The target is a YozE SAM-like domain-containing protein from Vagococcus.

Target sequence, possibly one domain of the protein: MRSFYDYILSQRQARIDTARSRLCEAIAQDSQFPKHDSSYHRISSYLEDYGDYVETMDVFDLLWEDYLIATKQTDSKY

Starting nanobody, numbered sequentially along the chain: EVQLVESGGGLVQAGDSLRLSCTASGRTSRIKRMAWFRQAPGKEREFVSVISWDGSSTDYADSVRGRFSISADSAKNTVYLQMNSLKPEDTAVYYCAVSFFMSAIYIGYIEWYFHWGQGTQVTVSS

In silico complex, binder last:
Amino acid sequence: MRSFYDYILSQRQARIDTARSRLCEAIAQDSQFPKHDSSYHRISSYLEDYGDYVETMDVFDLLWEDYLIATKQTDSKY
Amino acid sequence: EVQLVESGGGLVQAGDSLRLSCTASGRTSRIKRMAWFRQAPGKEREFVSVISWDGSSTDYADSVRGRFSISADSAKNTVYLQMNSLKPEDTAVYYCAVSFFMSAIYIGYIEWYFHWGQGTQVTVSS
């Protein structure tokens, strides 16, 4: 299972200027981001505490939802 | 962060009714859905019912459909579960949970919920 950070890197869209793409780009450029953490709670808390670039946490929740859906689709095995 | 407090559990007889409440506090603006799950002794936690935060959409597990009714009072950040025609098999700890996610595909899965209450015991005797 890939980390949320690795998922975010796969979702960067340099030509698209949406709240979603802006958050992906900001996370990708955040050198302090907890890149190997997969805990929703820890990453949510990090962004609330240190994510000055986050426009709304609703955008983060949409990204995390997409990450979970993508993970379930690729985690079909066992 | 979001805190959830359940209340209204108790000991009742088969055929009786109970009304459970769940009040959300803290950072409630992210809530999209509020759900009830239950866990009977020795069993996995299972979905009971869900309501969208604006009250426009509800769903129920087949085992409770027609007997249980979920409703919301968004002004009070509170969701209610009206449980009618209770059966001994409804005996469980009932948990309130919230989801911040928009999709309805996984509303019955415990992994879709990251915020949970402490639970309230419902016991239905024969």

All structures and changes in binding described here are computational predictions, unconfirmed by measurement.

## Variant 1: positions 112 and 114

Should the binder carry tryptophan 112 to tyrosine and phenylalanine 114 to isoleucine, its affinity is predicted to fall. In the starting design, these CDR3 residues cover part of the target's helical surface: Trp112 rests against Glu65, Leu68 and Ile69, and Phe114 against Tyr40 and Leu68. Both replacements are smaller and may cover it less well, but the variant cannot be placed reliably on the target.

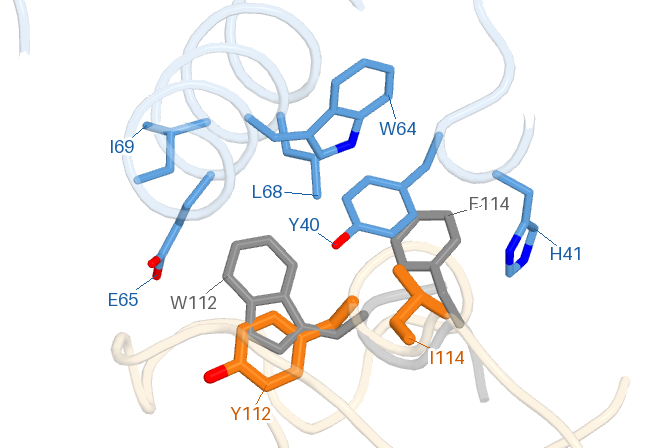
Tryptophan 112 to tyrosine and phenylalanine 114 to isoleucine near Tyr40, Leu68 and Ile69, with old side chains gray, new ones orange and target residues blue. Only one of the repeated predictions is pictured each time, with dashes for its possible hydrogen bonds; the discussion ignores those that don't recur across predictions.

## Variant 2: positions 30 and 115

With arginine 30 to phenylalanine and histidine 115 to asparagine installed, the binder is expected to prove much inferior. Arg30, in CDR1, forms salt bridges with the target's Glu48 and Asp61, hydrogen-bonds to Tyr40 and Ser44, and lies against Met57. Phenylalanine can supply none of these polar bonds. Binder His115 only grazes the target, so position 30 is the likelier cause, although the variant's placement is uncertain.

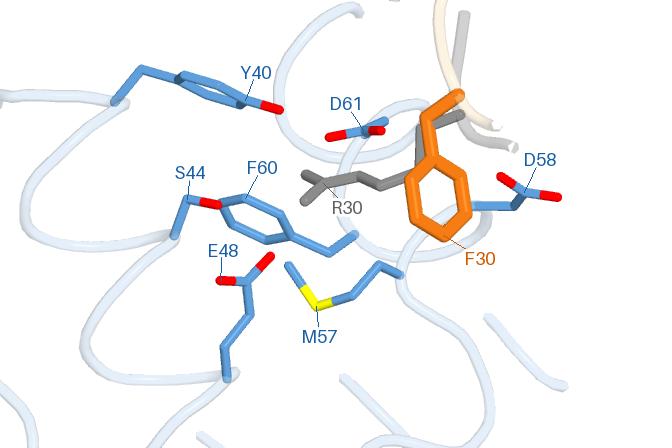
Arginine 30 to phenylalanine beside target Tyr40, Ser44, Glu48 and Asp61.

## Variant 3: positions 100 and 114

For phenylalanine 100 to leucine with phenylalanine 114 to methionine, the prediction is reduced binding. Leu100 retains the contact with the target's Asp61 and adds Tyr40, while Met114 keeps Tyr40 but gives up Leu68. The binder's Arg30 also loses its hydrogen bond to Ser44. Either loss could contribute.

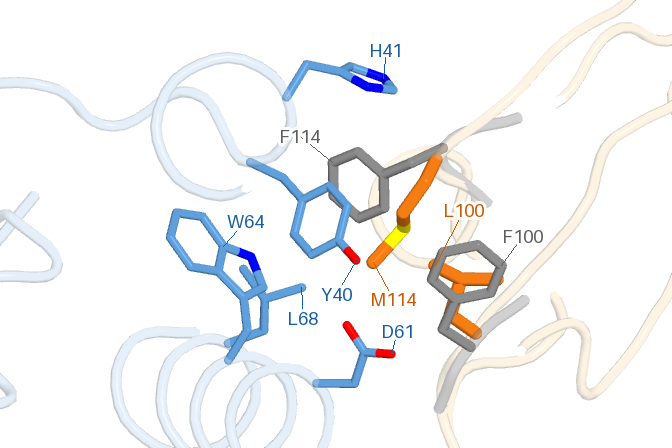
Phenylalanine 100 to leucine and phenylalanine 114 to methionine near target Tyr40, Asp61 and Leu68.

## Variant 4: positions 30 and 100

The variant combining arginine 30 to lysine with phenylalanine 100 to leucine is predicted to bind far worse than the working design. No dependable arrangement of the complex emerges. Lysine preserves the charge, but its single amino group probably cannot reach as many partners as arginine's broad guanidinium group. Leu100 may add to the penalty.

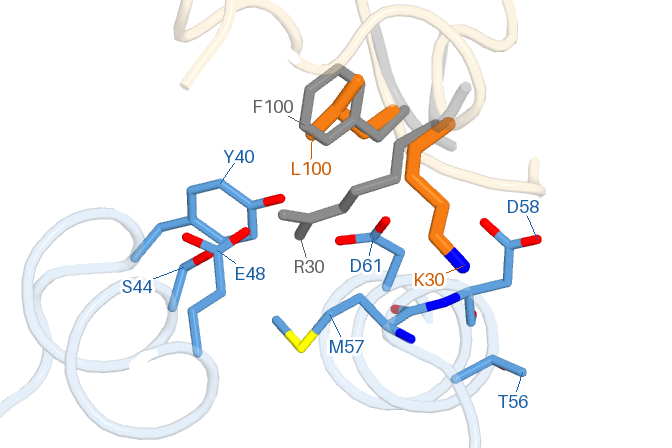
Arginine 30 to lysine and phenylalanine 100 to leucine, laid onto the earlier design's pose, near target Glu48 and Asp61.

## Variant 5: positions 103 and 106

Introducing serine 103 to arginine and tyrosine 106 to phenylalanine is predicted to raise binding. Arg103 keeps serine's backbone hydrogen bond to the target's Glu65, adds salt bridges to Glu65 and Asp66, and leans on Ile69. Whereas Tyr106 meets the target's Lys72, Phe106 settles against Glu65, Leu68, Ile69 and Thr74.

A cation beside two acids and a nonpolar ring on a largely hydrophobic patch plausibly outweigh the losses nearby, which include binder Phe114's backbone bond to His41. Both replacements enter the working design.

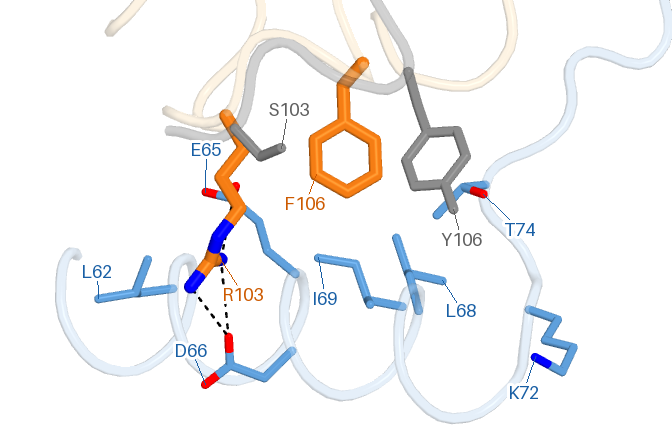
Serine 103 to arginine and tyrosine 106 to phenylalanine near target Glu65, Asp66, Leu68 and Ile69.

## Variant 6: positions 53 and 109

All told, the variant with tryptophan 53 to lysine and tyrosine 109 to serine is modelled to bind more strongly. Position 53, in CDR2, has no lasting contact with the target before or after, and Ser109 gives up tyrosine's contact with the target's Ser76. The contacts do not explain the gain. Both replacements are carried forward.

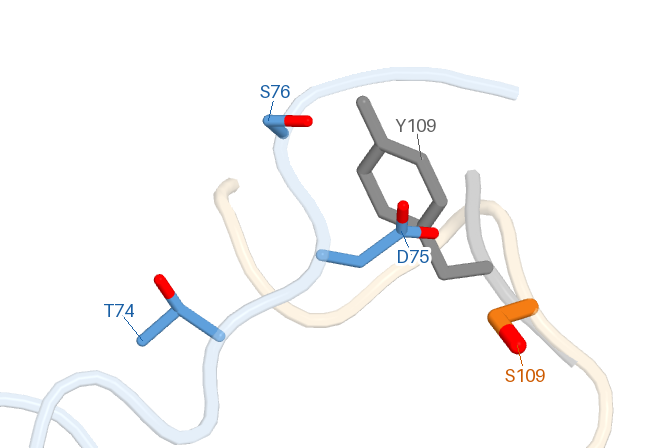
Tyrosine 109 to serine near target Thr74, Asp75 and Ser76.

## Variant 7: positions 110 and 114

Should the binder carry isoleucine 110 to proline and phenylalanine 114 to methionine, its affinity is expected to rise. Neither residue at 110 steadily engages the target, and Met114 keeps phenylalanine's contact with the target's Tyr40 while losing His41. Proline may restrain CDR3 in a useful shape, though the contacts offer no explanation. Met114 also appears in the weaker variant 3, so its effect may depend on its partners. Both replacements join the working design.

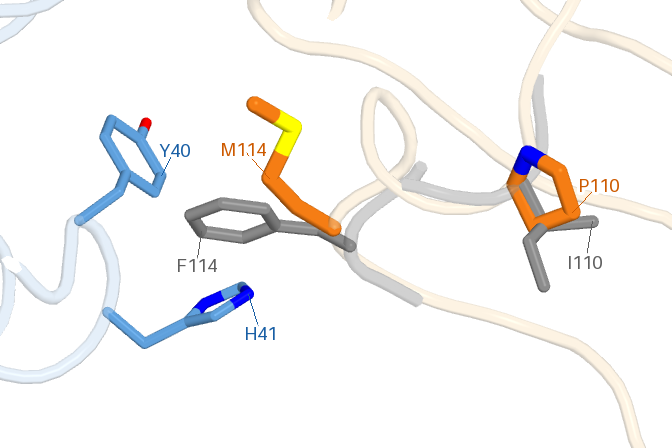
Isoleucine 110 to proline and phenylalanine 114 to methionine, with target Tyr40 and His41.

## Variant 8: positions 32 and 105

With lysine 32 to arginine and isoleucine 105 to phenylalanine installed, the binder is predicted to be markedly inferior. Arg32 preserves lysine's salt bridge to the target's Asp58. Ile105 touches both Ile69 and Thr74 of the target, whereas Phe105 reaches only Ile69. The ring may fit less well than a compact branched chain, but one lost contact hardly explains so large a decline.

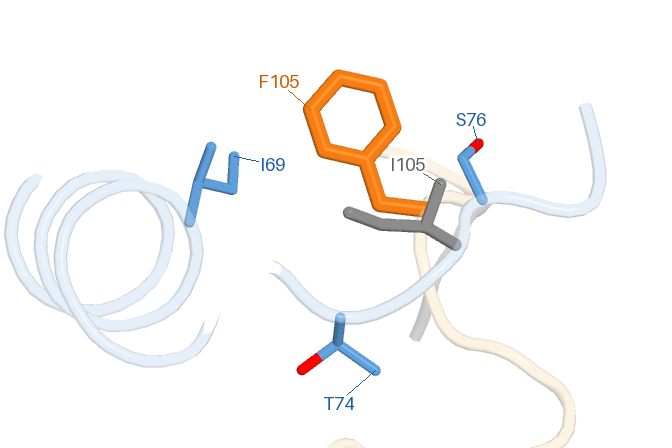
Isoleucine 105 to phenylalanine beside target Ile69 and Thr74.

## Variant 9: positions 30 and 106

For arginine 30 to phenylalanine with phenylalanine 106 to leucine, the prediction is sharply reduced binding. As in variant 2, an uncharged ring replaces the partner of the target's Glu48 and Asp61, and the binder cannot be positioned with confidence. Leucine also offers less surface to the target's Leu68 and Ile69, though its share of the loss is unknown.

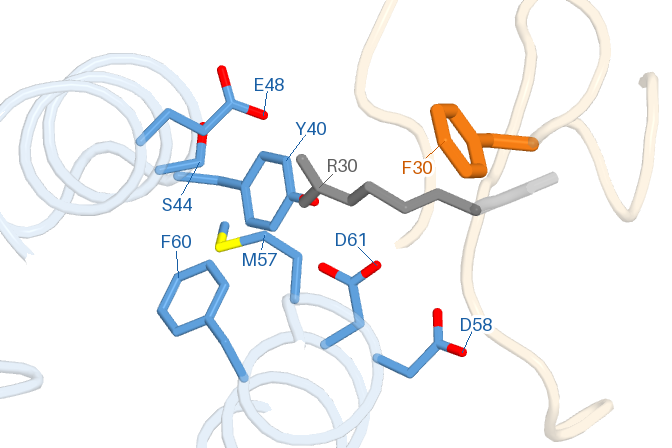
Arginine 30 to phenylalanine near target Glu48, Met57 and Asp61.

## Variant 10: positions 32 and 102

The variant pairing lysine 32 to tyrosine with methionine 102 to arginine is predicted to bind far worse. Neutral Tyr32 forfeits the salt bridge to the target's Asp58. Arg102 retains the backbone bond to Glu65 and touches Leu62, but forms no salt bridge of its own. The binder shifts, suggesting that the added charge cannot substitute for the one removed.

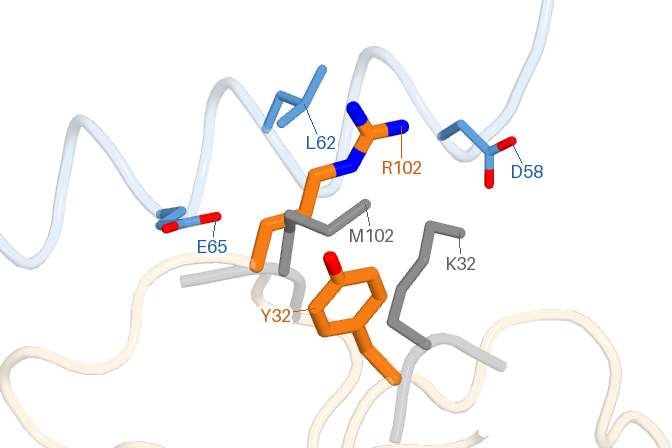
Lysine 32 to tyrosine and methionine 102 to arginine near target Asp58, Leu62 and Glu65.

## Variant 11: positions 106 and 109

Introducing phenylalanine 106 to arginine and serine 109 to proline is expected to lower binding greatly. Arg106 holds none of the ring's contacts with the target's Glu65, Leu68, Ile69 and Thr74, and the binder's Arg103 loses its salt bridge to Glu65. A charged group probably suits this patch poorly. Position 109 stays clear of the target, although proline could alter the loop.

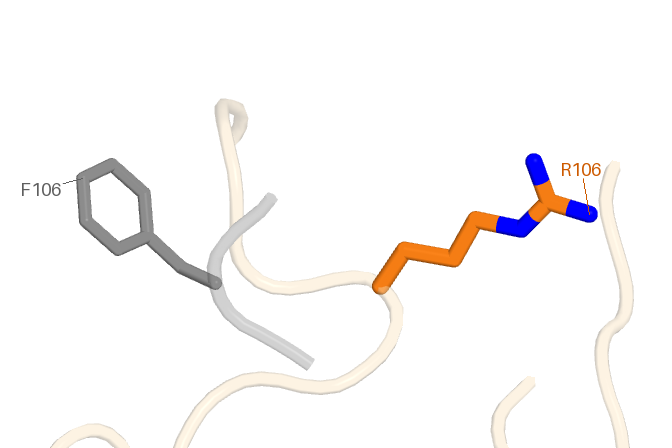
Phenylalanine 106 to arginine, with the old binder laid onto the new pose and no target residue close enough to draw.

## Variant 12: positions 29 and 30

All told, the variant with serine 29 to tyrosine and arginine 30 to lysine is modelled to bind much more weakly. Tyr29 loses serine's faint contact with the target's Asp58, and of arginine's network Lys30 keeps only the salt bridge to Asp61. The binder moves, and its Lys32 parts from Asp58. As in variant 4, charge alone seems insufficient at position 30.

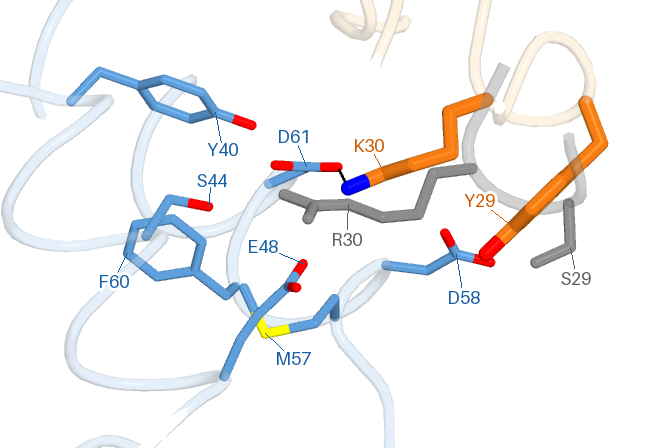
Serine 29 to tyrosine and arginine 30 to lysine near target Glu48, Asp58 and Asp61.

## Variant 13: positions 100 and 101

Should the binder carry phenylalanine 100 to histidine and phenylalanine 101 to glutamine, its affinity is predicted to fall steeply. Phe100 is by now only lightly engaged, and His100 gains a hydrogen bond to the target's Tyr40. Phe101, however, nestles among the target's Tyr40, Trp64, Glu65 and Leu68, whereas Gln101 merely brushes Glu65. The binder shifts, probably because a polar amide cannot replace the ring in this largely nonpolar site.

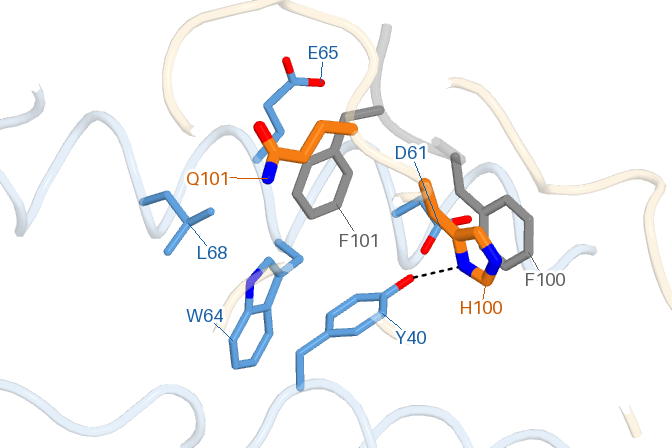
Phenylalanine 100 to histidine and phenylalanine 101 to glutamine near target Tyr40, Trp64 and Leu68.

## Variant 14: positions 105 and 106

With isoleucine 105 to histidine and phenylalanine 106 to tyrosine installed, the binder is expected to prove far inferior. His105 loses the target's Thr74 and scarcely reaches Ile69. Tyr106, the starting residue, keeps Ile69 and Thr74 but loses Glu65 and Leu68 as the binder repositions. Both replacements add polarity where nonpolar side chains appear to fit better.

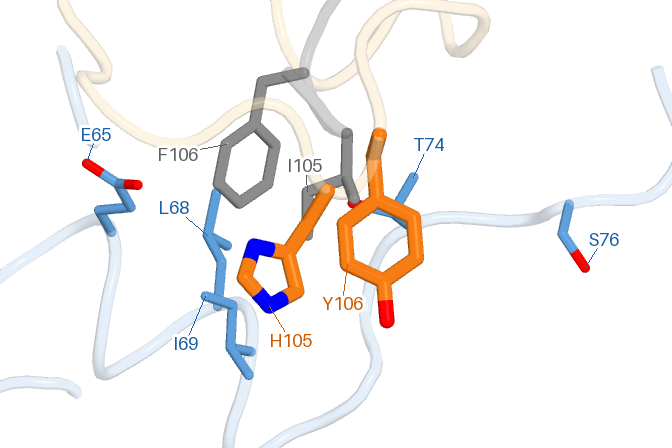
Isoleucine 105 to histidine and phenylalanine 106 to tyrosine near target Leu68, Ile69 and Thr74.

## Variant 15: positions 100 and 101

For phenylalanine 100 to serine with phenylalanine 101 to tyrosine, the prediction is greatly reduced binding. Tyrosine's hydroxyl may be unwelcome beside the target's Trp64 and Leu68, and serine removes bulk that could support the loop. With no trustworthy placement of the variant, both explanations remain tentative.

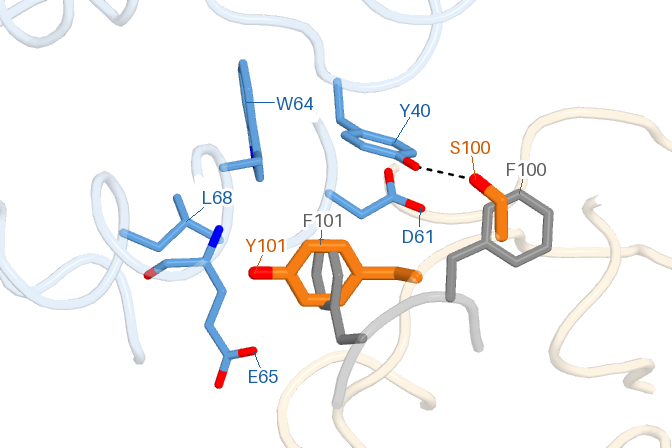
Phenylalanine 100 to serine and phenylalanine 101 to tyrosine near target Asp61, Trp64 and Leu68.

## Variant 16: positions 30 and 100

The variant combining arginine 30 to methionine with phenylalanine 100 to histidine is predicted to bind far worse. Met30 is long but uncharged, and only skims the target's Met57, Asp58 and Asp61. His100 hydrogen-bonds to Tyr40 and Asp61, yet apparently cannot make up for arginine's network. The binder shifts, and its Lys32 loses the salt bridge to Asp58.

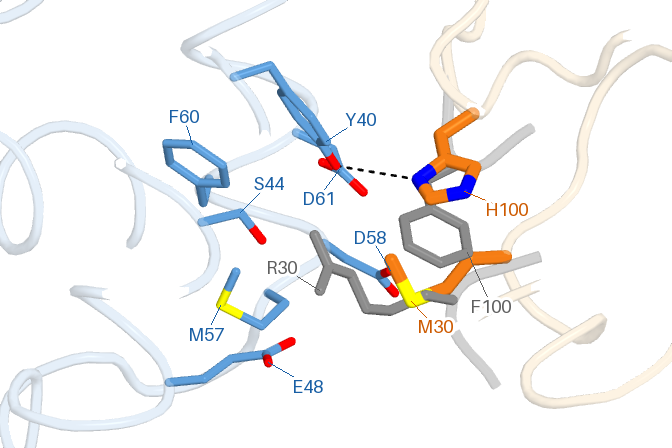
Arginine 30 to methionine and phenylalanine 100 to histidine near target Tyr40, Met57 and Asp61.

## What the predictions favor

The best design is variant 7, which carries Lys53, Arg103, Phe106, Ser109, Pro110 and Met114. Its interface is modelled with confidence, and its predicted binding far exceeds that of the starting design.

Final sequence: EVQLVESGGGLVQAGDSLRLSCTASGRTSRIKRMAWFRQAPGKEREFVSVISKDGSSTDYADSVRGRFSISADSAKNTVYLQMNSLKPEDTAVYYCAVSFFMRAIFIGSPEWYMHWGQGTQVTVSS

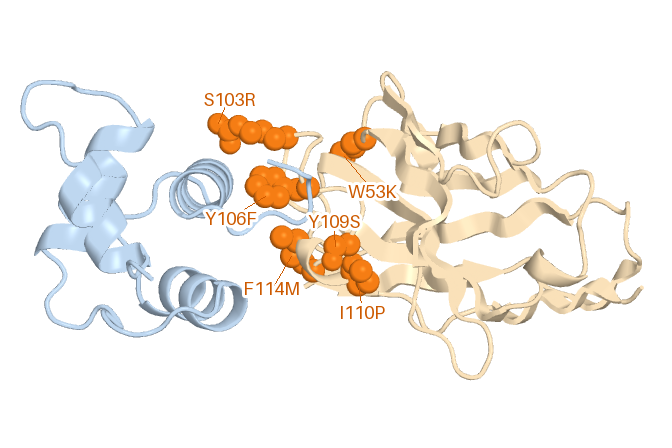
The final complex, with the target pale blue, the binder pale orange and side chains that differ from the start as orange spheres.

Because every variant pairs two replacements, individual preferences remain inferences. The predictions favor positive side chains facing the target's acidic helical surface: Arg30 between Glu48 and Asp61, Lys32 at Asp58, and Arg103 at Glu65 and Asp66. Position 30 appears to need arginine specifically, since every variant replacing it fares much worse.

Alongside these charges, the predictions favor nonpolar side chains: Phe101 against the target's Tyr40, Trp64 and Leu68, Phe106 against Leu68, Ile69 and Thr74, and the compact Ile105 against Ile69 and Thr74. The binder's Trp112 and Met114 extend this surface, and the backbone at 102 and 103 bonds to the target's Glu65. The changes to avoid are those that remove the CDR1 charges or put polar groups at 101, 105 or 106, even when new contacts appear elsewhere.